Side-chain changes in a nanobody modeled against a Hortaea werneckii CHRD domain-containing protein

The target sequence was: MQGAKGFYEYGINSKEDYICWNIVLENFRGDYQSPADTATHIHEAPKGKSGPPRLAFPNPVPVGDGKKRISIGCMMGPFETGVISNGQDTAAGFKVKQIEDNPSAFFTDVHSSLAVPGAVRGQLS

The starting nanobody sequence was: QVQLQESGGGLVQAGGSLRLSCAASGSISNIAMMDWDRQAPGKQRELVATIFSSGGTYYADSVKGRFTISRDNAKNTVYLQMNSLKPEDTAVYYCNAYVPVRGKPAPSYWGQGTQVTVSS

Computed backbone of the complex, before any changes:
């Protein structure tokens, strides 16, 4: 999506299997649209590739003058995305330690009706 | 249950400084993240700064370089050092804490807020 930008910050505790997030979008347009429980995800995929969602976060909501949207929170596993692949939720068996061990294998995106593959995308490393 | 108490607000002239404190009590062992938000009259609440239990921080663009969030783990207290204050920083400042829960986004715990007023 042209002009849309995202900032992503995460705090991971692999011992307790929790993740905290701060996701800030600018100039996001369209509706959130995804087959998952929400449209805001971390996916497992190499840079430039697609892959399954492993985490689904609450969608960012407008703040201030409405130019920015923010999603901020914490969540502890077991996780679910609402997407079923091979008979199981794509989050089944996923642990946040996997991100800690290999952050370059994961990316954040936010899906929009105007840019379905991901309106805003950023690799975790 | 987590209880949060903000303090340190007040009236200050533009260019001045204030230090806000947020003391946490109750069932605090699992607080994973804390933030400061603010709300000016007639405006929606705005995220100001975040500190993760790991020490990572985030700042809104409007305060970056002027505000610093920090934590004293021994006192279970988070601070917001506010320097170079401007009239547009006038707001009620709220502290917020997050305790992870299994399988769903954590509920937020909020303090009652502390007023900061910056006069020109």
């Amino acid at each position: 999506m042209q002009g849309a930008k995202g900032f992503y910050e995460y705090g991971i505790n692999s011992k307790e299997d929790y993740i905290c997030w701060n996701i800030v979008l600018e100039n996001f347009r369209g509706d959130y649209q995804s087959p998952a429980d929400t449209a805001t995800h971390i996916h497992e995929a190499p840079k430039g590739k697609s892959g399954p969602p492993r985490l689904a976060f609450p969608n960012p909501v407008p703040v201030g003058d409405g130019k920015k949207r923010i999603s901020i929170g914490c969540m502890m596993g077991p996780f679910e995305t609402g997407v079923i692949s091979n008979g199981q939720d794509t989050a089944a068996g996923f642990k946040v330690k996997q991100i800690e061990d290999n952050p370059s294998a994961f990316f954040t995106d936010v899906h929009s009706s105007l840019a379905v593959p991901g309106a805003v995308r950023g690799q975790l490393s | 249950q987590v209880q949060l108490q903000e303090s340190g607000g007040g009236l200050v002239q533009a260019g001045g400084s204030l230090r806000l404190s947020c003391a946490a009590s109750g069932s605090i062992s699992n607080i994973a993240m804390m933030d400061w938000d603010r709300q000016a009259p007639g405006k929606q609440r705005e995220l100001v700064a975040t500190i993760f239990s790991s020490g990572g921080t985030y700042y809104a663009d409007s305060v970056k370089g002027r505000f610093t969030i920090s934590r004293d783990n021994a006192k279970n207290t988070v601070y917001l050092q506010m320097n170079s204050l401007k009239p547009e920083d006038t707001a009620v400042y709220y502290c917020n804490a997050y305790v992870p829960v299994r399988g769903k986004p954590a509920p937020s715990y909020w303090g009652q807020g502390t007023q900061v007023t910056v006069s020109s």

The target, a CHRD domain-containing protein from Hortaea werneckii or possibly one domain of it, presented a site built mostly from strands. The nanobody's CDR1 lay against target Tyr18, Cys20 and Ile72 to Cys74, while CDR2 covered Glu9 to Gly11 and Asn22. CDR3 made backbone hydrogen bonds with target Cys74 and Met76. Both chains are numbered sequentially, without an antibody numbering scheme.

All structures and binding effects described here were computed, and none was tested by experiment. Each round altered the best design so far, called the template. Changes always refer to the nanobody.

The first round combined D35S in CDR1 with F52L in CDR2. Asp35 grazed target Ile72, and Phe52 lay across Glu9, Tyr10, Gly11 and Cys20. The variant brought no predicted gain or loss and was not kept. Ser35 made no steady contact, and Leu52 held only Gly11 and Cys20, suggesting that the ring's full reach was dispensable here.

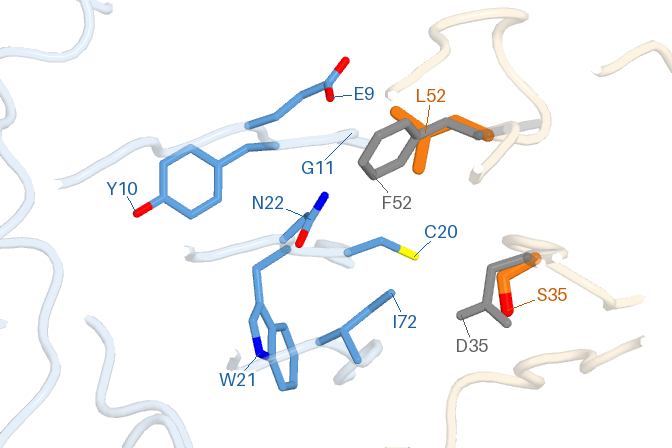
F52L and D35S near target Glu9 to Gly11, Cys20 and Ile72, with old side chains in gray, new ones in orange and target residues in blue. Each close-up shows one of several predicted models, with close polar atoms joined by dashes; the description keeps to bonds found in a majority of the models.

The next round paired Y58N in CDR2 with V101A in CDR3. Tyr58 rested on target Asn22 and Val24, and Val101 bonded through its backbone to Met76. Given these changes, the variant was expected to equal the template, which stayed in place. Asn58 traded packing for a hydrogen bond to Asn22. Ala101 kept the backbone bond, which needs no particular side chain.

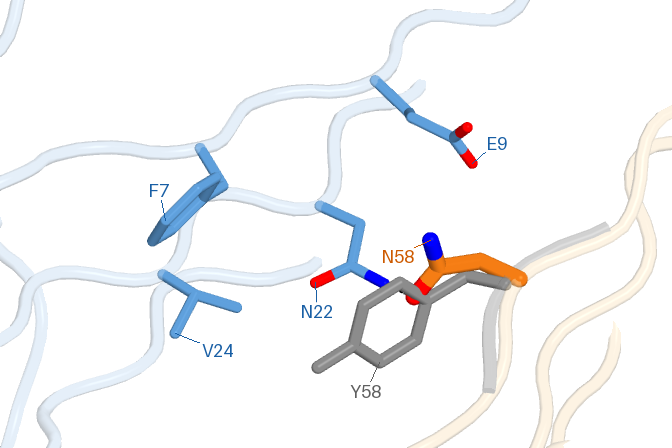
Y58N beside target Glu9, Asn22 and Val24.

P100I and R102V were then made in CDR3. Pro100 sat against target Tyr18, Cys74 and Met76, while Arg102 brushed Met76 to Pro78. In the models, the pair appeared to compromise binding and was dropped. Ile100 kept proline's partners and Val102 packed on Met76, but the backbone bond from Val101 to Met76 disappeared. Proline restricts the backbone, so its removal may have loosened the loop, although R102V could also have contributed.

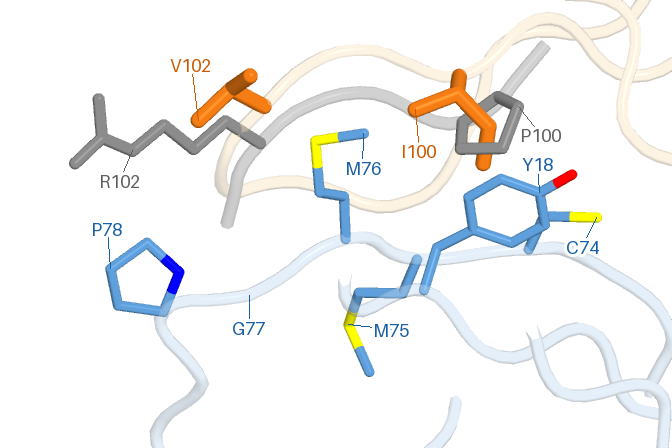
P100I and R102V with target Tyr18 and Cys74 to Pro78.

S53D in CDR2 came with K104R in CDR3. Ser53 was hydrogen-bonded to target Tyr18, and Lys104 lay only loosely near Cys74 and Met75. All told, the variant was predicted to bind no differently, and it was set aside. Asp53 preserved the hydrogen bond and Arg104 remained peripheral, so each apparently did its predecessor's job.

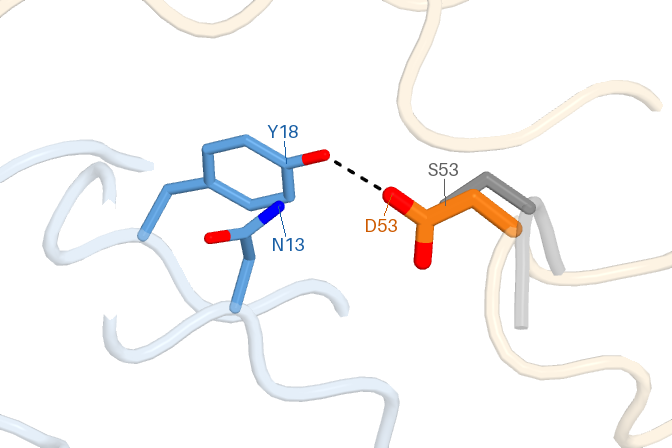
S53D near target Asn13 and Tyr18.

Y58V was tried alone, replacing the CDR2 ring that rested on target Asn22 and Val24. This variant was predicted to bind better and became the template. Val58 packed against Glu9 and Asn22, while nanobody Pro100 lost touch with Cys74. Because asparagine had brought no gain in its earlier pairing, the benefit probably came from a compact nonpolar shape rather than from merely removing the ring.

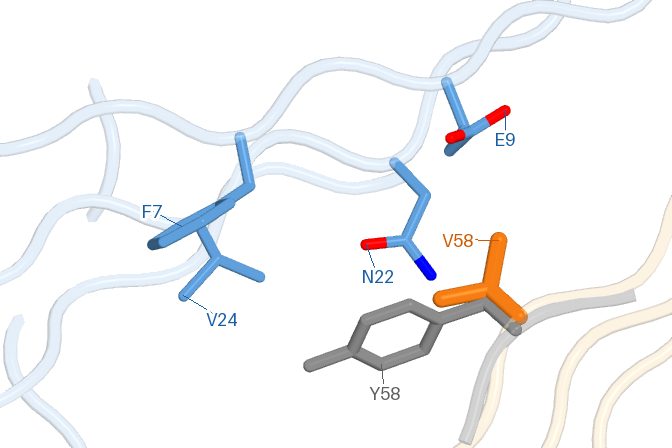
Y58V among target Phe7, Glu9, Asn22 and Val24.

K104R was next made by itself, at the CDR3 lysine that skimmed target Cys74 and Met75. Given this change, binding was expected to match that of the template, which was retained. Arginine skimmed the same residues, as might be expected when one long cation replaces another at the edge of an interface.

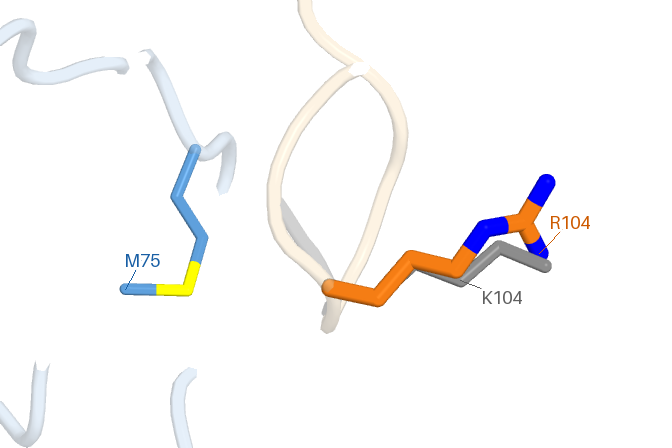
K104R beside target Met75.

A32V in CDR1 was combined with P100A in CDR3. Ala32 and Pro100 both leaned on target Tyr18, and the proline also met Met76. The calculations pointed to severely compromised binding, and neither change was kept. Val32 extended to Cys20 and Cys74, Ala100 left Tyr18, and Val101 again lost its backbone bond to Met76. Crowding at position 32 and a slacker CDR3 were both plausible causes.

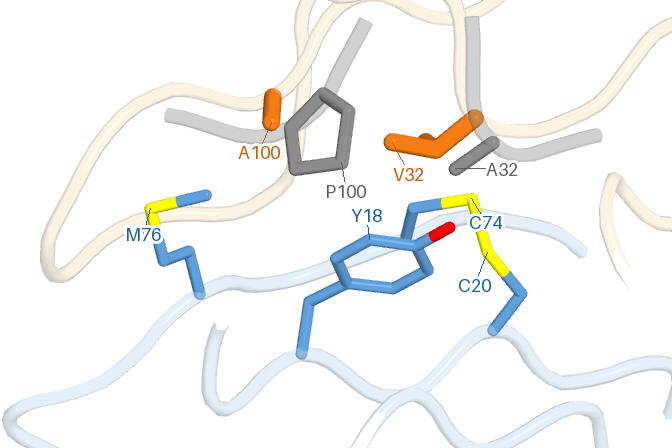
A32V and P100A with target Tyr18, Cys20, Cys74 and Met76.

Another round joined A32G, at the CDR1 alanine touching target Tyr18, with K104R, at the lysine skimming Cys74 and Met75. All told, the variant was predicted to bind more strongly, and both changes entered the template. Gly32 only grazed Tyr18, Cys20 and Cys74, Arg104 stayed marginal, and nanobody Pro100 regained Cys74. Since K104R alone had been neutral, glycine was the likely source of the gain, perhaps by leaving room for CDR3 to settle.

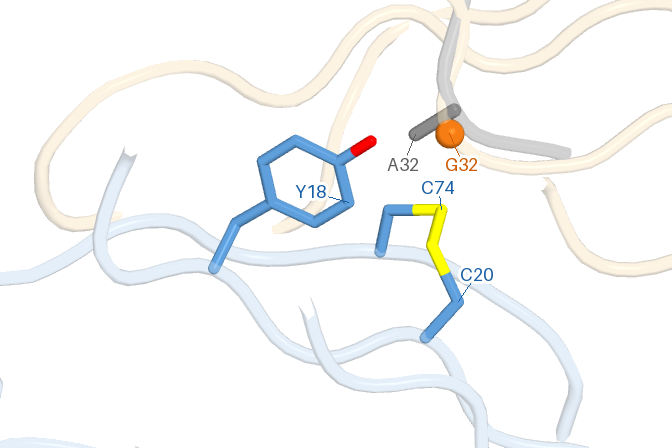
A32G facing target Tyr18, Cys20 and Cys74.

P100M and P105G replaced two CDR3 prolines. Pro100 contacted target Tyr18, Cys74 and Met76, and Pro105 rested on Pro58. The variant was predicted to bind far worse and was discarded. It could not be placed on the target with confidence, so no new contacts could be assigned. Losing both rings may have left the loop too flexible to hold its binding shape.

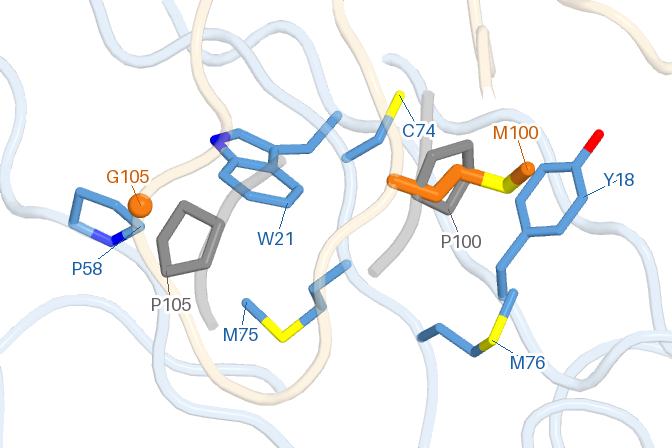
P100M and P105G with target Tyr18, Trp21, Pro58 and Cys74 to Met76.

G32K in CDR1 was paired with Y98F in CDR3. Gly32 lay lightly near target Tyr18, Cys20 and Cys74, and Tyr98 covered Ile72 to Cys74. Given these changes, the variant was expected to fall short of the template and was dropped. Lys32 packed on Tyr18 and formed a salt bridge with Glu16, and Phe98 kept tyrosine's partners, but nanobody Ala106 stopped packing on Cys74. The new ion pair apparently did not offset either the bulk at position 32 or the missing hydroxyl at 98.

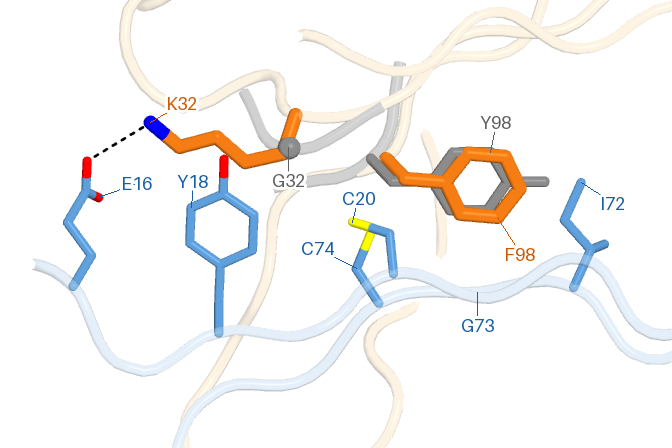
Y98F and G32K with target Glu16, Tyr18, Cys20 and Ile72 to Cys74.

Y98L and V101L followed, both in CDR3. Tyr98 spanned target Ile72 to Cys74, and Val101 made its backbone bond to Met76. In the models, these changes appeared to weaken binding, so the template stood. Leu101 kept the bond, whereas Leu98 reached Gly73 and Cys74 but not Ile72. Poorer cover of that hydrophobic residue was a possible cause, though the changes were not separated.

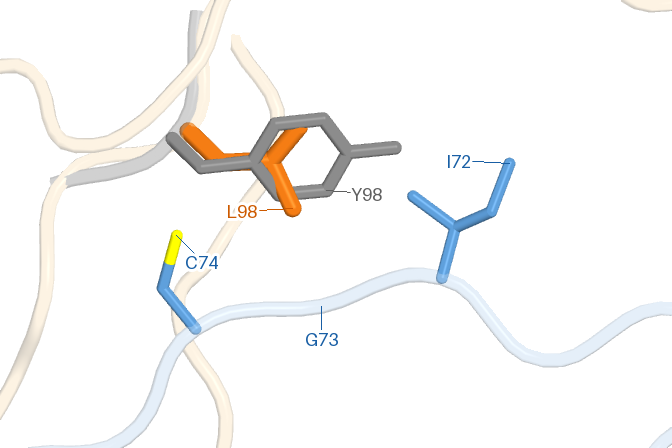
Y98L over target Ile72, Gly73 and Cys74.

D35E in CDR1 was made together with P100G in CDR3. Asp35 grazed target Ile72, and Pro100 lay against Tyr18, Cys74 and Met76. All told, the variant was predicted to bind much more weakly and was rejected. Glu35 remained marginal, while Gly100 exchanged packing for a backbone hydrogen bond to Tyr18. Nanobody Asn30 and Gly32 also bonded to Tyr18, but Ser53 lost its bond there, Leu47 left Ile72 and Val58 left Asn22. Such scattered differences suggested that the whole nanobody had shifted, possibly for want of the proline.

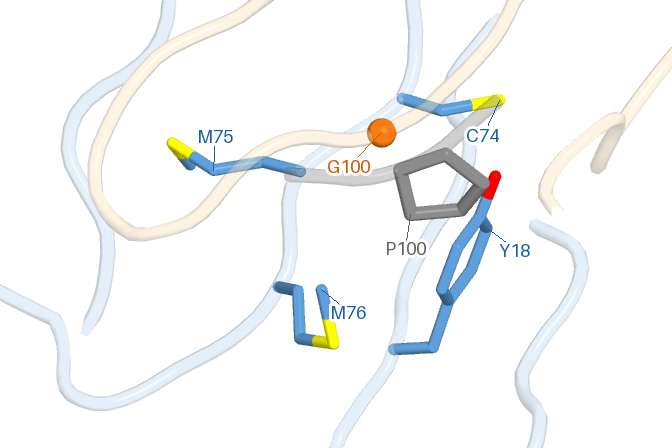
P100G near target Tyr18 and Cys74 to Met76.

I31M in CDR1 accompanied V58T in CDR2. Ile31 brushed target Tyr18, and Val58 packed on Glu9 and Asn22. The variant was predicted to bind worse and was not carried forward. Met31 stayed peripheral, and Thr58 kept only Glu9. The hydrogen bond from nanobody Thr50 to Asn22 and the salt bridge from Asp61 to Lys68 were also lost. Threonine resembles valine in shape, so its polarity may have unsettled this patch, although I31M could not be excluded.

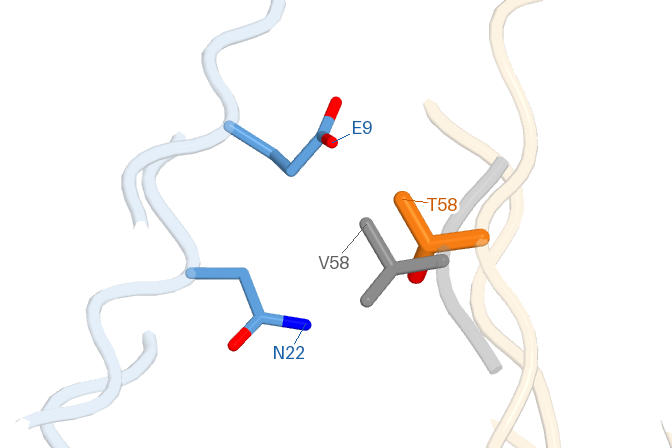
V58T beside target Glu9 and Asn22.

Y98I and A106G were introduced together in CDR3. Tyr98 covered target Ile72 to Cys74, and Ala106 both packed on Cys74 and bonded to its backbone. Given this pair, the variant was expected to surpass the template, and it took its place. Ile98 retained the whole stretch, including the Ile72 that leucine had missed, and Gly106 kept the backbone bond. Nanobody Pro100 gained Met75, and Pro105 gained Trp21. The smaller residues may have let the loop lie closer, but neither could be credited alone.

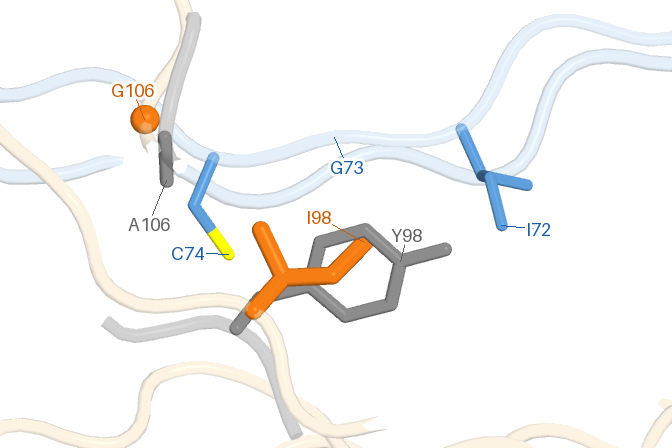
Y98I and A106G along target Ile72, Gly73 and Cys74.

F52W in CDR2 was combined with N96K at the base of CDR3. Phe52 lay across target Glu9 to Gly11, Cys20 and Trp21, while Asn96 had no steady partner. According to the calculations, the pair appeared to impair binding, and it was dropped. Trp52 added Asn22 and Lys96 grazed Ile72, but nanobody Thr50 and Val58 both lost Asn22, and Met33 left Gly73. The larger ring may have displaced its neighbors, or the new charge may have been poorly accommodated.

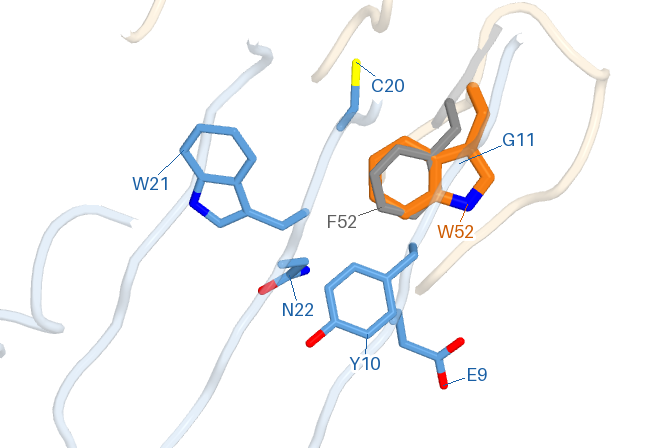
F52W against target Glu9 to Gly11 and Cys20 to Asn22.

S54N in CDR2 was paired with G103R in CDR3. Ser54 skimmed target Gly11 and Ile12, and Gly103 bonded through its backbone to Met76. All told, predicted binding was essentially unchanged, and the template was retained. Asn54 packed on Gly11, and Arg103 kept the backbone bond while adding a salt bridge to Glu80. Exposed ion pairs compete with water, which may explain why this one brought no evident benefit.

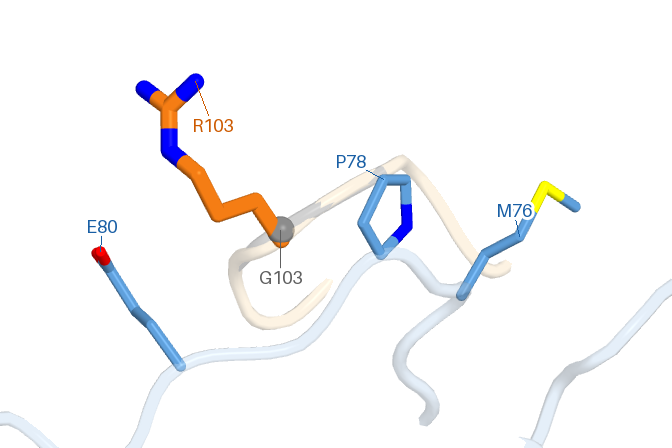
G103R with target Met76, Pro78 and Glu80.

The best design carried A32G, Y58V, Y98I, K104R and A106G. Its interface was modeled with confidence, and it was predicted to bind far better than the starting nanobody.

Its sequence was: QVQLQESGGGLVQAGGSLRLSCAASGSISNIGMMDWDRQAPGKQRELVATIFSSGGTVYADSVKGRFTISRDNAKNTVYLQMNSLKPEDTAVYYCNAIVPVRGRPGPSYWGQGTQVTVSS

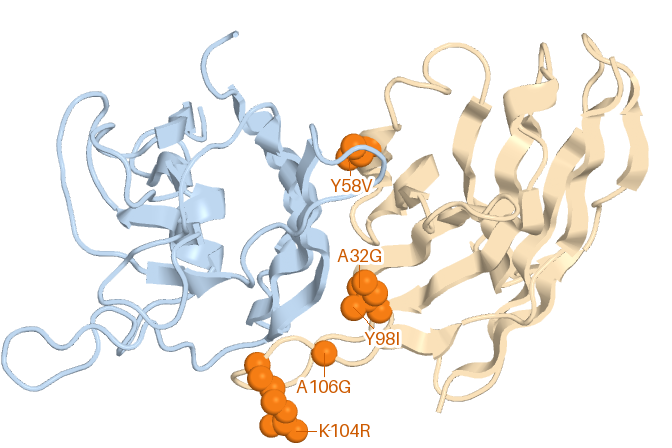
The whole final complex, with the target in pale blue, the nanobody in pale orange and side chains differing from the start as orange spheres.

Overall, the predictions favored a CDR3 fitted closely along target Ile72 to Met76, with backbone bonds from nanobody positions 101 and 103 to Met76 and from 106 to Cys74. Those bonds survived side-chain replacements at each of these positions. Isoleucine at 98 and glycine at 106 were favored as a pair, supported by Pro100 against Tyr18 and Cys74 to Met76 and by Pro105 against Trp21 and Pro58. Every variant lacking Pro100 was predicted to bind more weakly, although each also carried a second change.

Elsewhere, the models favored glycine at 32 beside target Tyr18 and a small nonpolar valine at 58 against Glu9 and Asn22. Nanobody Met33 and Phe52 covered the area around Cys20, Leu47 met Ile72, and Thr50, Ser53 and Asp61 supplied polar links to Asn22, Tyr18 and Lys68. On the evidence of paired changes, the predictions argued against bulk at 32, tryptophan at 52, threonine at 58 and leucine or phenylalanine at 98. Close fit with small side chains appeared to suit this surface better than added bulk or new salt bridges at its rim.